Nanobody design against a Paenibacillus thioredoxin family protein

The target is a thioredoxin family protein from Paenibacillus: MRLLKFYQENCAPCKSVDTFLKNNDVEFQDIHAFDQAHLSAAYAIGSVPTLILLNDDGNEVGRSIGFKPEEIKALVSQFLI

The starting nanobody, numbered sequentially like the target, is: QVQLVESGGGLVQAGGSLRLSCAASGFTSNNLDRYWYRQAPGKEREWVAAIEKYENRTEYADSVKGRFTISRDNAKNTVYLQMNSLKPEDTAVYYCYVYDRTDYWGQGTQVTVSA

Folding the sequences together gives this model.
């Protein structure tokens, strides 16, 4: 399982997601939504922050948009043993 | 022109209630995720509550769960924060916030909870 976090500057909920994941020891890959526009297009990213959960085959198995702590917990539940 | 205007702050005794309002205008949509943040003196601004654009799903910081309720009136483009069972530690400037390609913050409304 691998977690992608799409973000950009001047985005308070992006900081909230970052802090939440770090405080829960959840590993993630930061993807800047403008600098990596091809990835934003590939995952149909319409807003930041957006979390994409990938399985070991690299397929998307879930996502969470905005800062939604309970939704994020559900998305990453196996990381919060 | 984008505007966020908070109102409803004031002085209240511990255990009391207040209702904050945030009227929004000039955004790309009237149906954006809406957030409340707060900042106590000498502390960083912290997230309090959110309401989702389409499903009206609500989320709360652990410190306010069960006491605060966020709601919206899309016809008025206004978001509310009902604050019940207020505690002195809820004393802060409360900001409404929208992300619409960048940060948009209101000017804030002061909430003071006396012991």
């Amino acid at each position: 399982m691998r977690l992608l976090k799409f973000y950009q500057e001047n985005c308070a909920p992006c900081k909230s997601v970052d802090t939440f994941l770090k405080n829960n020891d959840v590993e993630f890959q930061d993807i800047h939504a403008f600098d990596q526009a091809h990835l934003s297009a590939a995952y149909a990213i319409g807003s930041v922050p957006t979390l994409i959960l990938l399985n070991d085959d690299g397929n998307e198995v879930g996502r969470s948009i905005g800062f939604k702590p309970e939704e994020i917990k559900a998305l990453v539940s196996q990381f919060l043993i | 022109q984008v505007q966020l205007v908070e109102s409803g702050g004031g002085l209240v005794q511990a255990g009391g209630s207040l209702r904050l309002s945030c009227a929004a205008s000039g955004f790309t949509s009237n149906n954006l995720d809406r957030y409340w943040y707060r900042q106590a003196p000498g502390k960083e601004r912290e997230w309090v509550a959110a309401i989702e654009k389409y499903e009206n799903r609500t989320e709360y910081a652990d410190s306010v769960k069960g006491r605060f309720t966020i709601s919206r009136d899309n016809a008025k483009n206004t978001v509310y924060l009902q604050m019940n069972s207020l505690k002195p530690e809820d004393t802060a400037v409360y900001y409404c916030y929208v992300y619409d390609r960048t940060d948009y913050w209101g000017q804030g409304t002061q909430v003071t909870v006396s012991a």

All structures here are modeled, so every effect on binding is a prediction and not a measurement.

What happens if we change the binder's Tyr35 to Trp? This CDR1 tyrosine rests against target Pro13 and hydrogen-bonds to the backbone of target Phe67. Prediction: The change is computed to be strongly unfavorable, and the model cannot place the binder reliably. Tryptophan is bulkier and lacks the hydroxyl, so it probably cannot reproduce tyrosine's fit. The starting design remains the current lead.

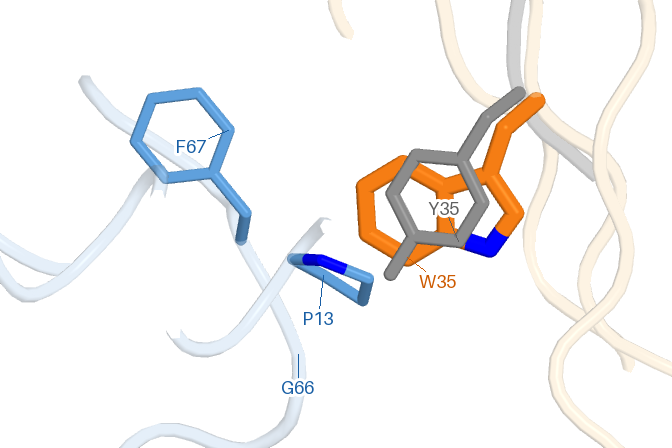
Tyr35 to Trp beside target Pro13, Gly66 and Phe67, with the old side chain gray, the new one orange and target residues blue. Each close-up shows one of several predicted models, with close polar atoms joined by dashes; the description keeps to bonds found in a majority of the models.

What about Asp103 to Thr, in the binder's CDR3? The aspartate lies against target Asn10, shares a backbone hydrogen bond with it, and also bonds to the backbone of target Cys11 and Ala12. Prediction: This is predicted to be very harmful, leaving the binding mode uncertain. Threonine is uncharged and branches close to the backbone, which may suit this stretch of target poorly.

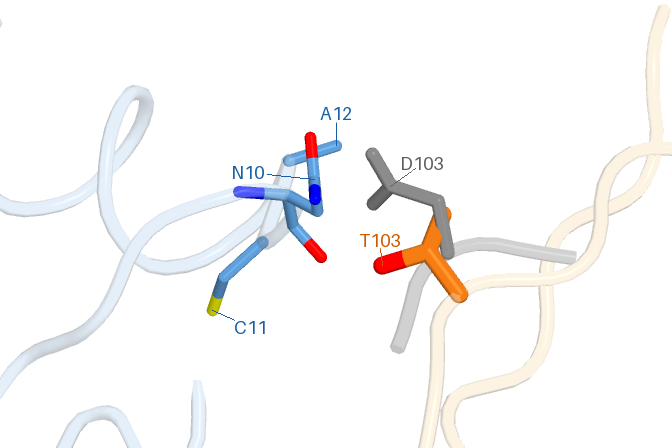
Asp103 to Thr near target Asn10, Cys11 and Ala12.

Suppose the binder takes Tyr35 to Thr, Arg57 to Phe and Thr102 to Val? Tyr35 bridges target Pro13 and Phe67, Arg57 in CDR2 forms a salt bridge with target Glu71, and Thr102 in CDR3 grazes target Asn10. Prediction: The trio is computed to be highly unfavorable, with no dependable pose. Losing both a ring and a charge pair could explain it, though we cannot divide the blame.

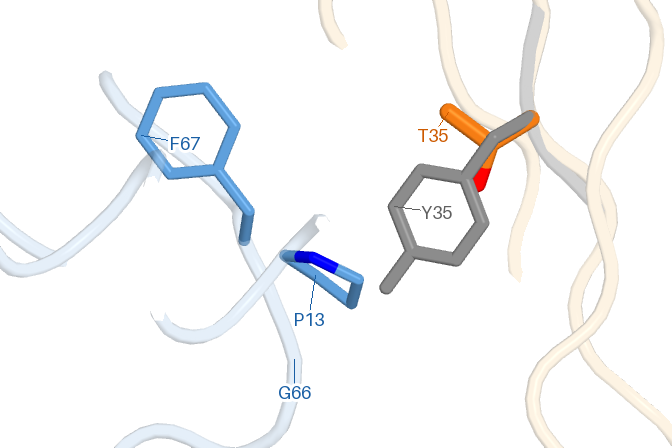
Tyr35 to Thr near target Pro13, Gly66 and Phe67.

How does the binder fare with Arg57 to Ile alone? The arginine's one partner is target Glu71. Prediction: The swap is predicted to be harmful, and the docking becomes uncertain. Isoleucine cannot form a salt bridge, so it likely has little to offer this charged part of the target.

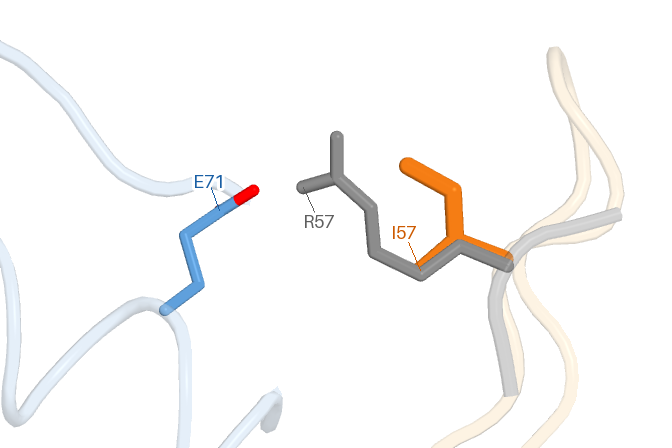
Arg57 to Ile near target Glu71.

What if the binder's CDR3 receives Tyr97 to Asn, Thr102 to Ser and Asp103 to Gly? Tyr97 covers target Ala12 and Pro13 and hydrogen-bonds to the Ala12 backbone. Thr102 skims target Asn10, while Asp103 holds the stretch from Asn10 to Ala12. Prediction: Together these are computed to be strongly unfavorable, and no trustworthy complex emerges. All three side chains shrink, plausibly stripping away much of the loop's grip.

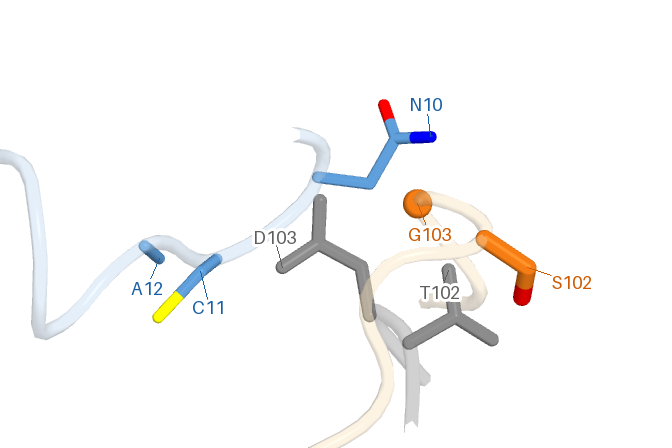
Asp103 to Gly and Thr102 to Ser near target Asn10, Cys11 and Ala12.

Where do Tyr35 to Leu, Arg57 to Lys and Asp103 to Ser take the binder? The old residues meet the target at Pro13 and Phe67, at Glu71, and at Asn10 through Ala12, respectively. Prediction: This design is predicted to be very harmful to binding and has no settled pose. Lysine preserves the positive charge, so suspicion falls more on the other two changes, although none is isolated here.

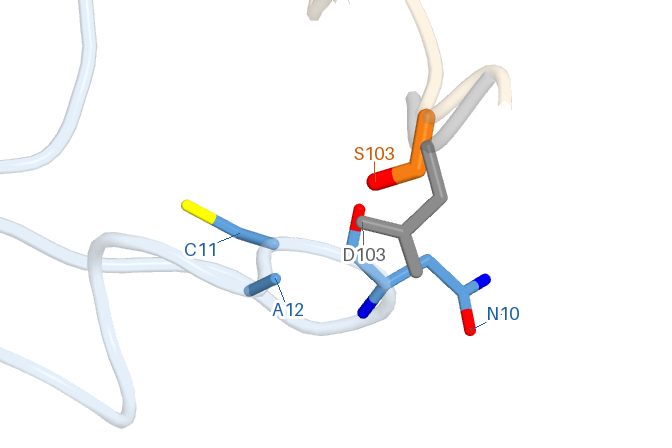
Asp103 to Ser near target Asn10, Cys11 and Ala12.

What do you expect from Ala50 to Ile, Glu52 to Gly and Arg101 to Leu? In the binder's CDR2, Ala50 just reaches target Phe67, and Glu52 lies against target Lys68 in a salt bridge. Arg101 in CDR3 brushes target Gln8. Prediction: The combination is computed to be favorable, and all three changes enter the current lead. Ile50 now presses on target Lys68, Gly52 makes no lasting contact, and Leu101 still only brushes Gln8. Binder Glu59 loses its contact with target Pro69 but also escapes the like charge of target Glu70. Nonpolar packing along the lysine may outweigh the lost salt bridge, but the credit is shared.

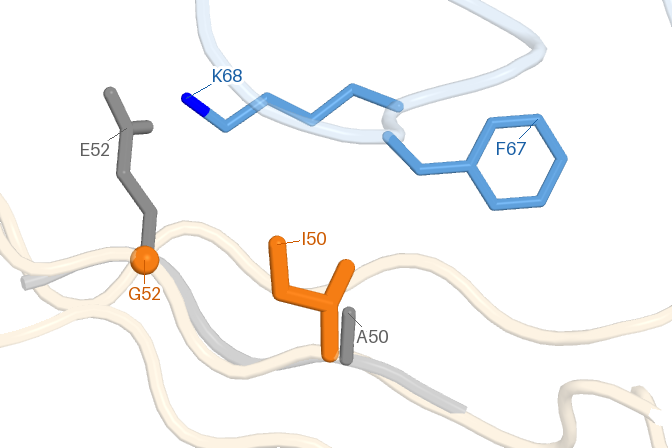
Ala50 to Ile and Glu52 to Gly near target Phe67 and Lys68.

And if we make Leu32 to Tyr and Arg57 to Asp? Binder Leu32 in CDR1 has no regular target partner, whereas Arg57 pairs with target Glu71. Prediction: The pair is predicted to be helpful and is carried forward. Asp57 lies against target Lys68 and forms a salt bridge with it, despite the like charge of Glu71 nearby. Tyr32 makes no consistent contact, and binder Asp103 loses its bond to target Cys11. The aspartate may take over the pairing that Glu52 gave up, though an indirect effect of Tyr32 remains possible.

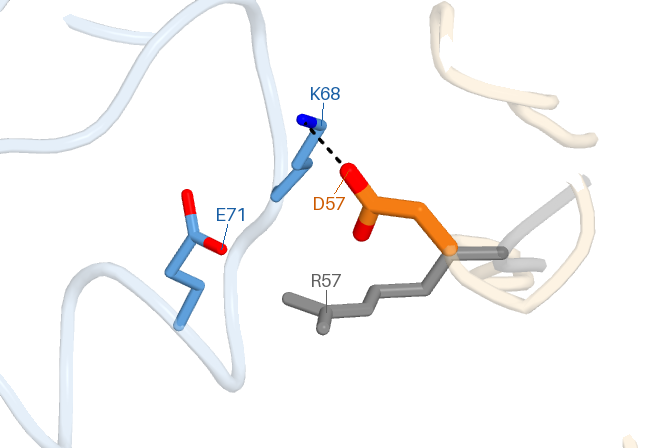
Arg57 to Asp near target Lys68 and Glu71.

How about Ile50 to Leu with Thr102 to Asn? Binder Ile50 leans on target Lys68, and Thr102 lightly touches target Asn10. Prediction: These changes are computed to be strongly unfavorable. Both new residues keep those contacts. Binder Asp103 regains its bond to target Cys11, while binder Glu59 loses one to the backbone of target Glu71. Such small shifts do not explain so large a drop.

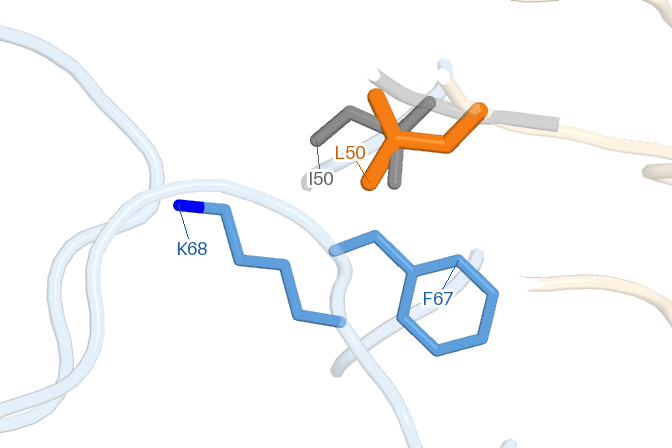
Ile50 to Leu near target Phe67 and Lys68.

What follows from Asp57 to Thr and Asp103 to Ala in the binder? Asp57 pairs with target Lys68 close to Glu71, and Asp103 sits on target Asn10, hydrogen-bonding there and to the Ala12 backbone. Prediction: Replacing both is predicted to be very harmful, and the pose is no longer reliable. Carboxylates vanish from two separate parts of the interface, and either loss could matter.

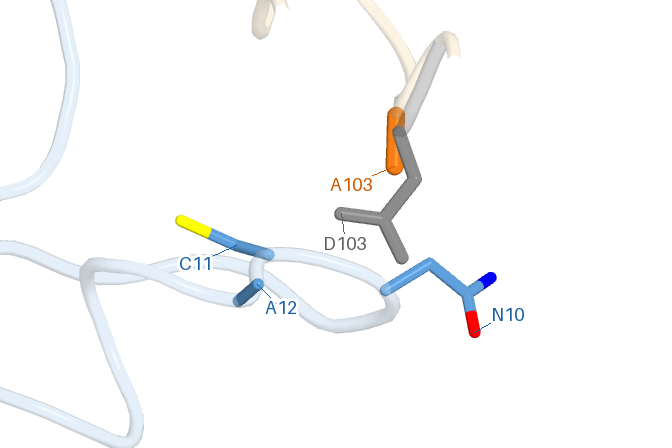
Asp103 to Ala near target Asn10, Cys11 and Ala12.

What does Asp33 to Glu do? This aspartate in the binder's CDR1 only skims target Ile65, Gly66 and Lys68. Prediction: The change is computed to be favorable and joins the current lead. Glu33 hydrogen-bonds to target Ser47 and rests against Ile65, and binder Asn31 now meets Ser47 too. One extra methylene apparently lets the same acidic group reach a partner that aspartate misses.

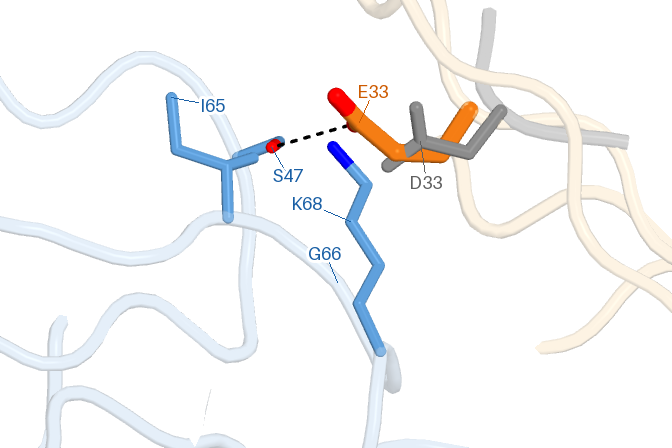
Asp33 to Glu near target Ser47, Ile65, Gly66 and Lys68.

Suppose we combine Glu59 to Tyr with Asp103 to Thr? Glu59, in the binder's CDR2, contacts target Lys68 and Glu70 and hydrogen-bonds to the backbone of Glu70 and Glu71. Asp103 still engages target Asn10 and Ala12. Prediction: The result is computed to be highly unfavorable, with no convincing placement. Thr103 was already costly alone, so we learn little about Tyr59.

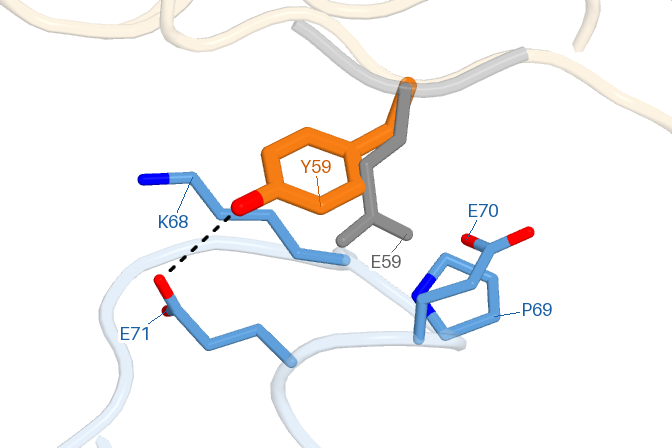
Glu59 to Tyr near target Lys68, Pro69, Glu70 and Glu71.

What about Glu59 to Val, Tyr97 to Ser and Leu101 to Ser? Binder Glu59 bonds to the target backbone at Glu70 and Glu71, Tyr97 covers target Ala12 and Pro13, and Leu101 by now lies against target Phe34. Prediction: The set is predicted to be very harmful, leaving the complex ill-defined. Valine's side chain cannot hydrogen-bond and the serines offer little packing surface, so three patches probably weaken at once.

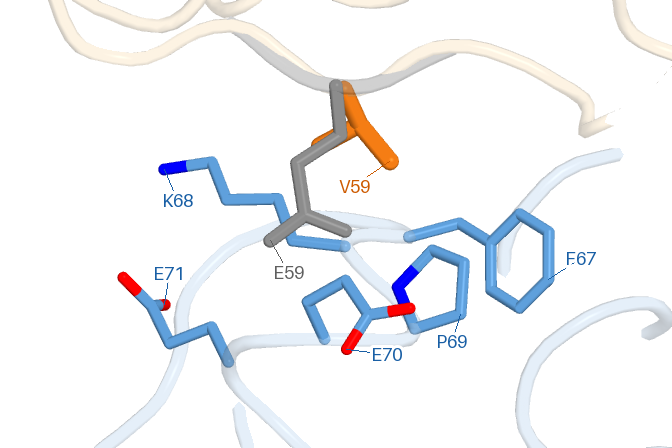
Glu59 to Val near target Lys68, Glu70 and Glu71.

How does the binder respond to Glu33 to Ala, Tyr35 to His and Asp57 to Arg? Glu33 reaches target Ser47 and Ile65, Tyr35 spans target Pro13 and Phe67, and Asp57 pairs with target Lys68. Prediction: This combination is computed to be strongly unfavorable and yields no reliable pose. Alanine cannot reach the serine, histidine is shorter than tyrosine, and arginine brings positive charge beside the lysine. Any of these might contribute.

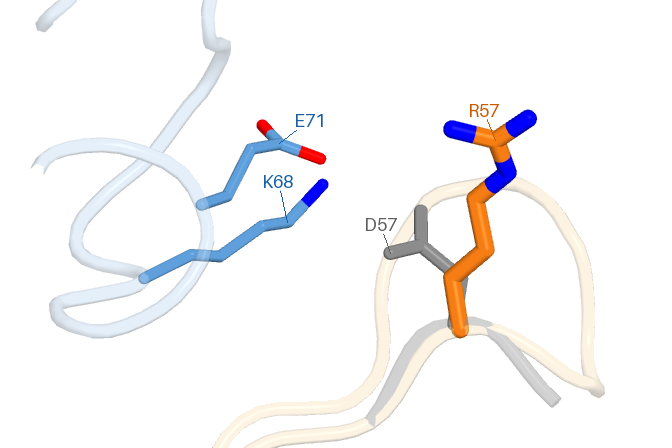
Asp57 to Arg near target Lys68 and Glu71.

What if we try Asn31 to Ile, Asn56 to Gly and Tyr99 to Val? Binder Asn31 touches target Ser47, and Asn56 in CDR2 has no stable partner. Tyr99 in CDR3 hydrogen-bonds to target Gln8 and lies against Gln8, Cys11 and Val48. Prediction: The three are predicted to be helpful, giving a new current lead. Ile31 stays on Ser47, Gly56 remains out of contact, and Val99 keeps Cys11 and Val48. Binder Leu101 gains a backbone hydrogen bond to Gln8, and framework Tyr37 settles on target Ala12. Meanwhile binder Lys65 loses its salt bridge to target Glu70, and Asp103 its bond to Ala12. A compact valine may let CDR3 reseat itself, but no change is tested separately.

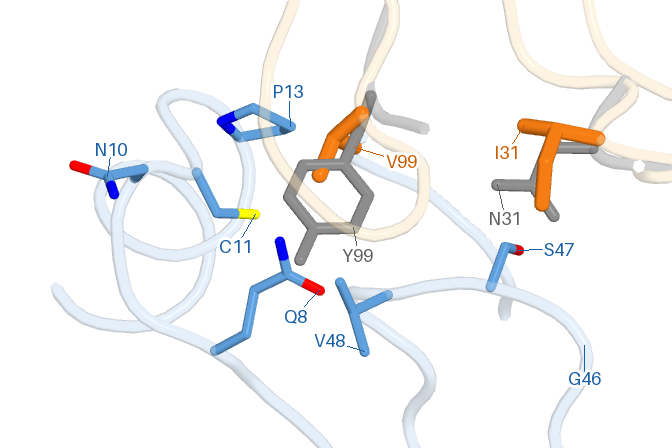
Tyr99 to Val and Asn31 to Ile near target Gln8, Cys11, Ser47 and Val48.

Where do Glu33 to Tyr, Gly52 to Leu and Asp100 to Thr leave us? Binder Glu33 engages target Ser47 and Ile65, while Gly52 and CDR3's Asp100 only graze target Lys68 and Gln8, respectively. Prediction: They are computed to be highly unfavorable, and the binder's position becomes doubtful. Tyrosine may forfeit the bond to Ser47, and leucine may crowd the space glycine leaves.

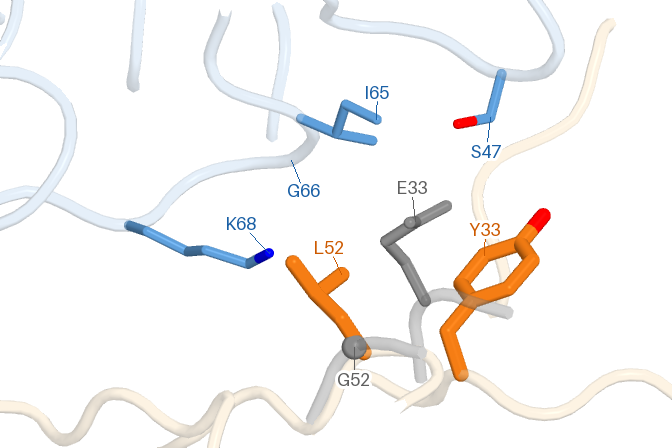
Glu33 to Tyr and Gly52 to Leu near target Ser47, Ile65 and Lys68.

What comes of Ile31 to Pro, Glu59 to Thr and Leu101 to Ile? Binder Ile31 rests on target Ser47, and Glu59 bonds to the target backbone at Glu70 and Glu71. Leu101 contacts target Phe34 and makes a backbone bond to Gln8. Prediction: The group is predicted to be very harmful, with no secure pose. Proline could distort CDR1 and threonine may lack glutamate's reach, but the cause is unresolved.

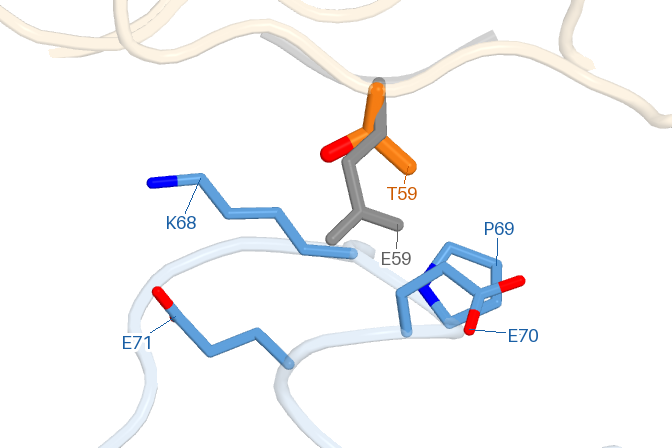
Glu59 to Thr near target Lys68, Glu70 and Glu71.

The best design overall is therefore the current lead, carrying Ile31, Tyr32, Glu33, Ile50, Gly52, Gly56, Asp57, Val99 and Leu101. It is predicted to bind far better than the start, through a confidently modeled interface.

Its sequence is: QVQLVESGGGLVQAGGSLRLSCAASGFTSNIYERYWYRQAPGKEREWVAIIGKYEGDTEYADSVKGRFTISRDNAKNTVYLQMNSLKPEDTAVYYCYVVDLTDYWGQGTQVTVSA

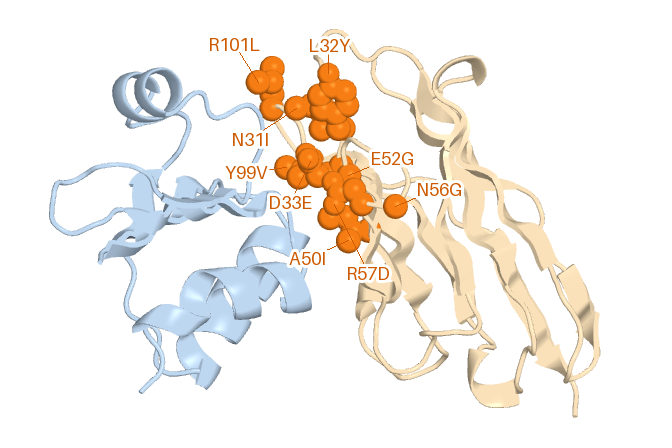
The whole final complex, target pale blue and binder pale orange, with side chains that differ from the start as orange spheres.

So what does this target want? Around its Ala12 and Pro13, the predictions favor aromatic cover from binder Tyr35 and Tyr97, supported by framework Tyr37 and Trp105, with Trp47 on target Phe67 and Pro69. They favor aliphatic side chains at binder positions 50, 99 and 101, against target Lys68, Val48 and Phe34, respectively. Acidic binder residues supply polar contacts: Glu33 to target Ser47, Asp57 to Lys68, and Glu59 to the backbone of Glu70 and Glu71. Asp103 is also worth keeping, although its hydrogen bonds fade and only its contact with target Asn10 survives.

The predictions most directly discourage tryptophan at binder position 35, threonine at 103, isoleucine at 57 and the shorter aspartate at 33. Replacing Glu59 or Tyr97 also looks risky, though that evidence comes only from combined changes.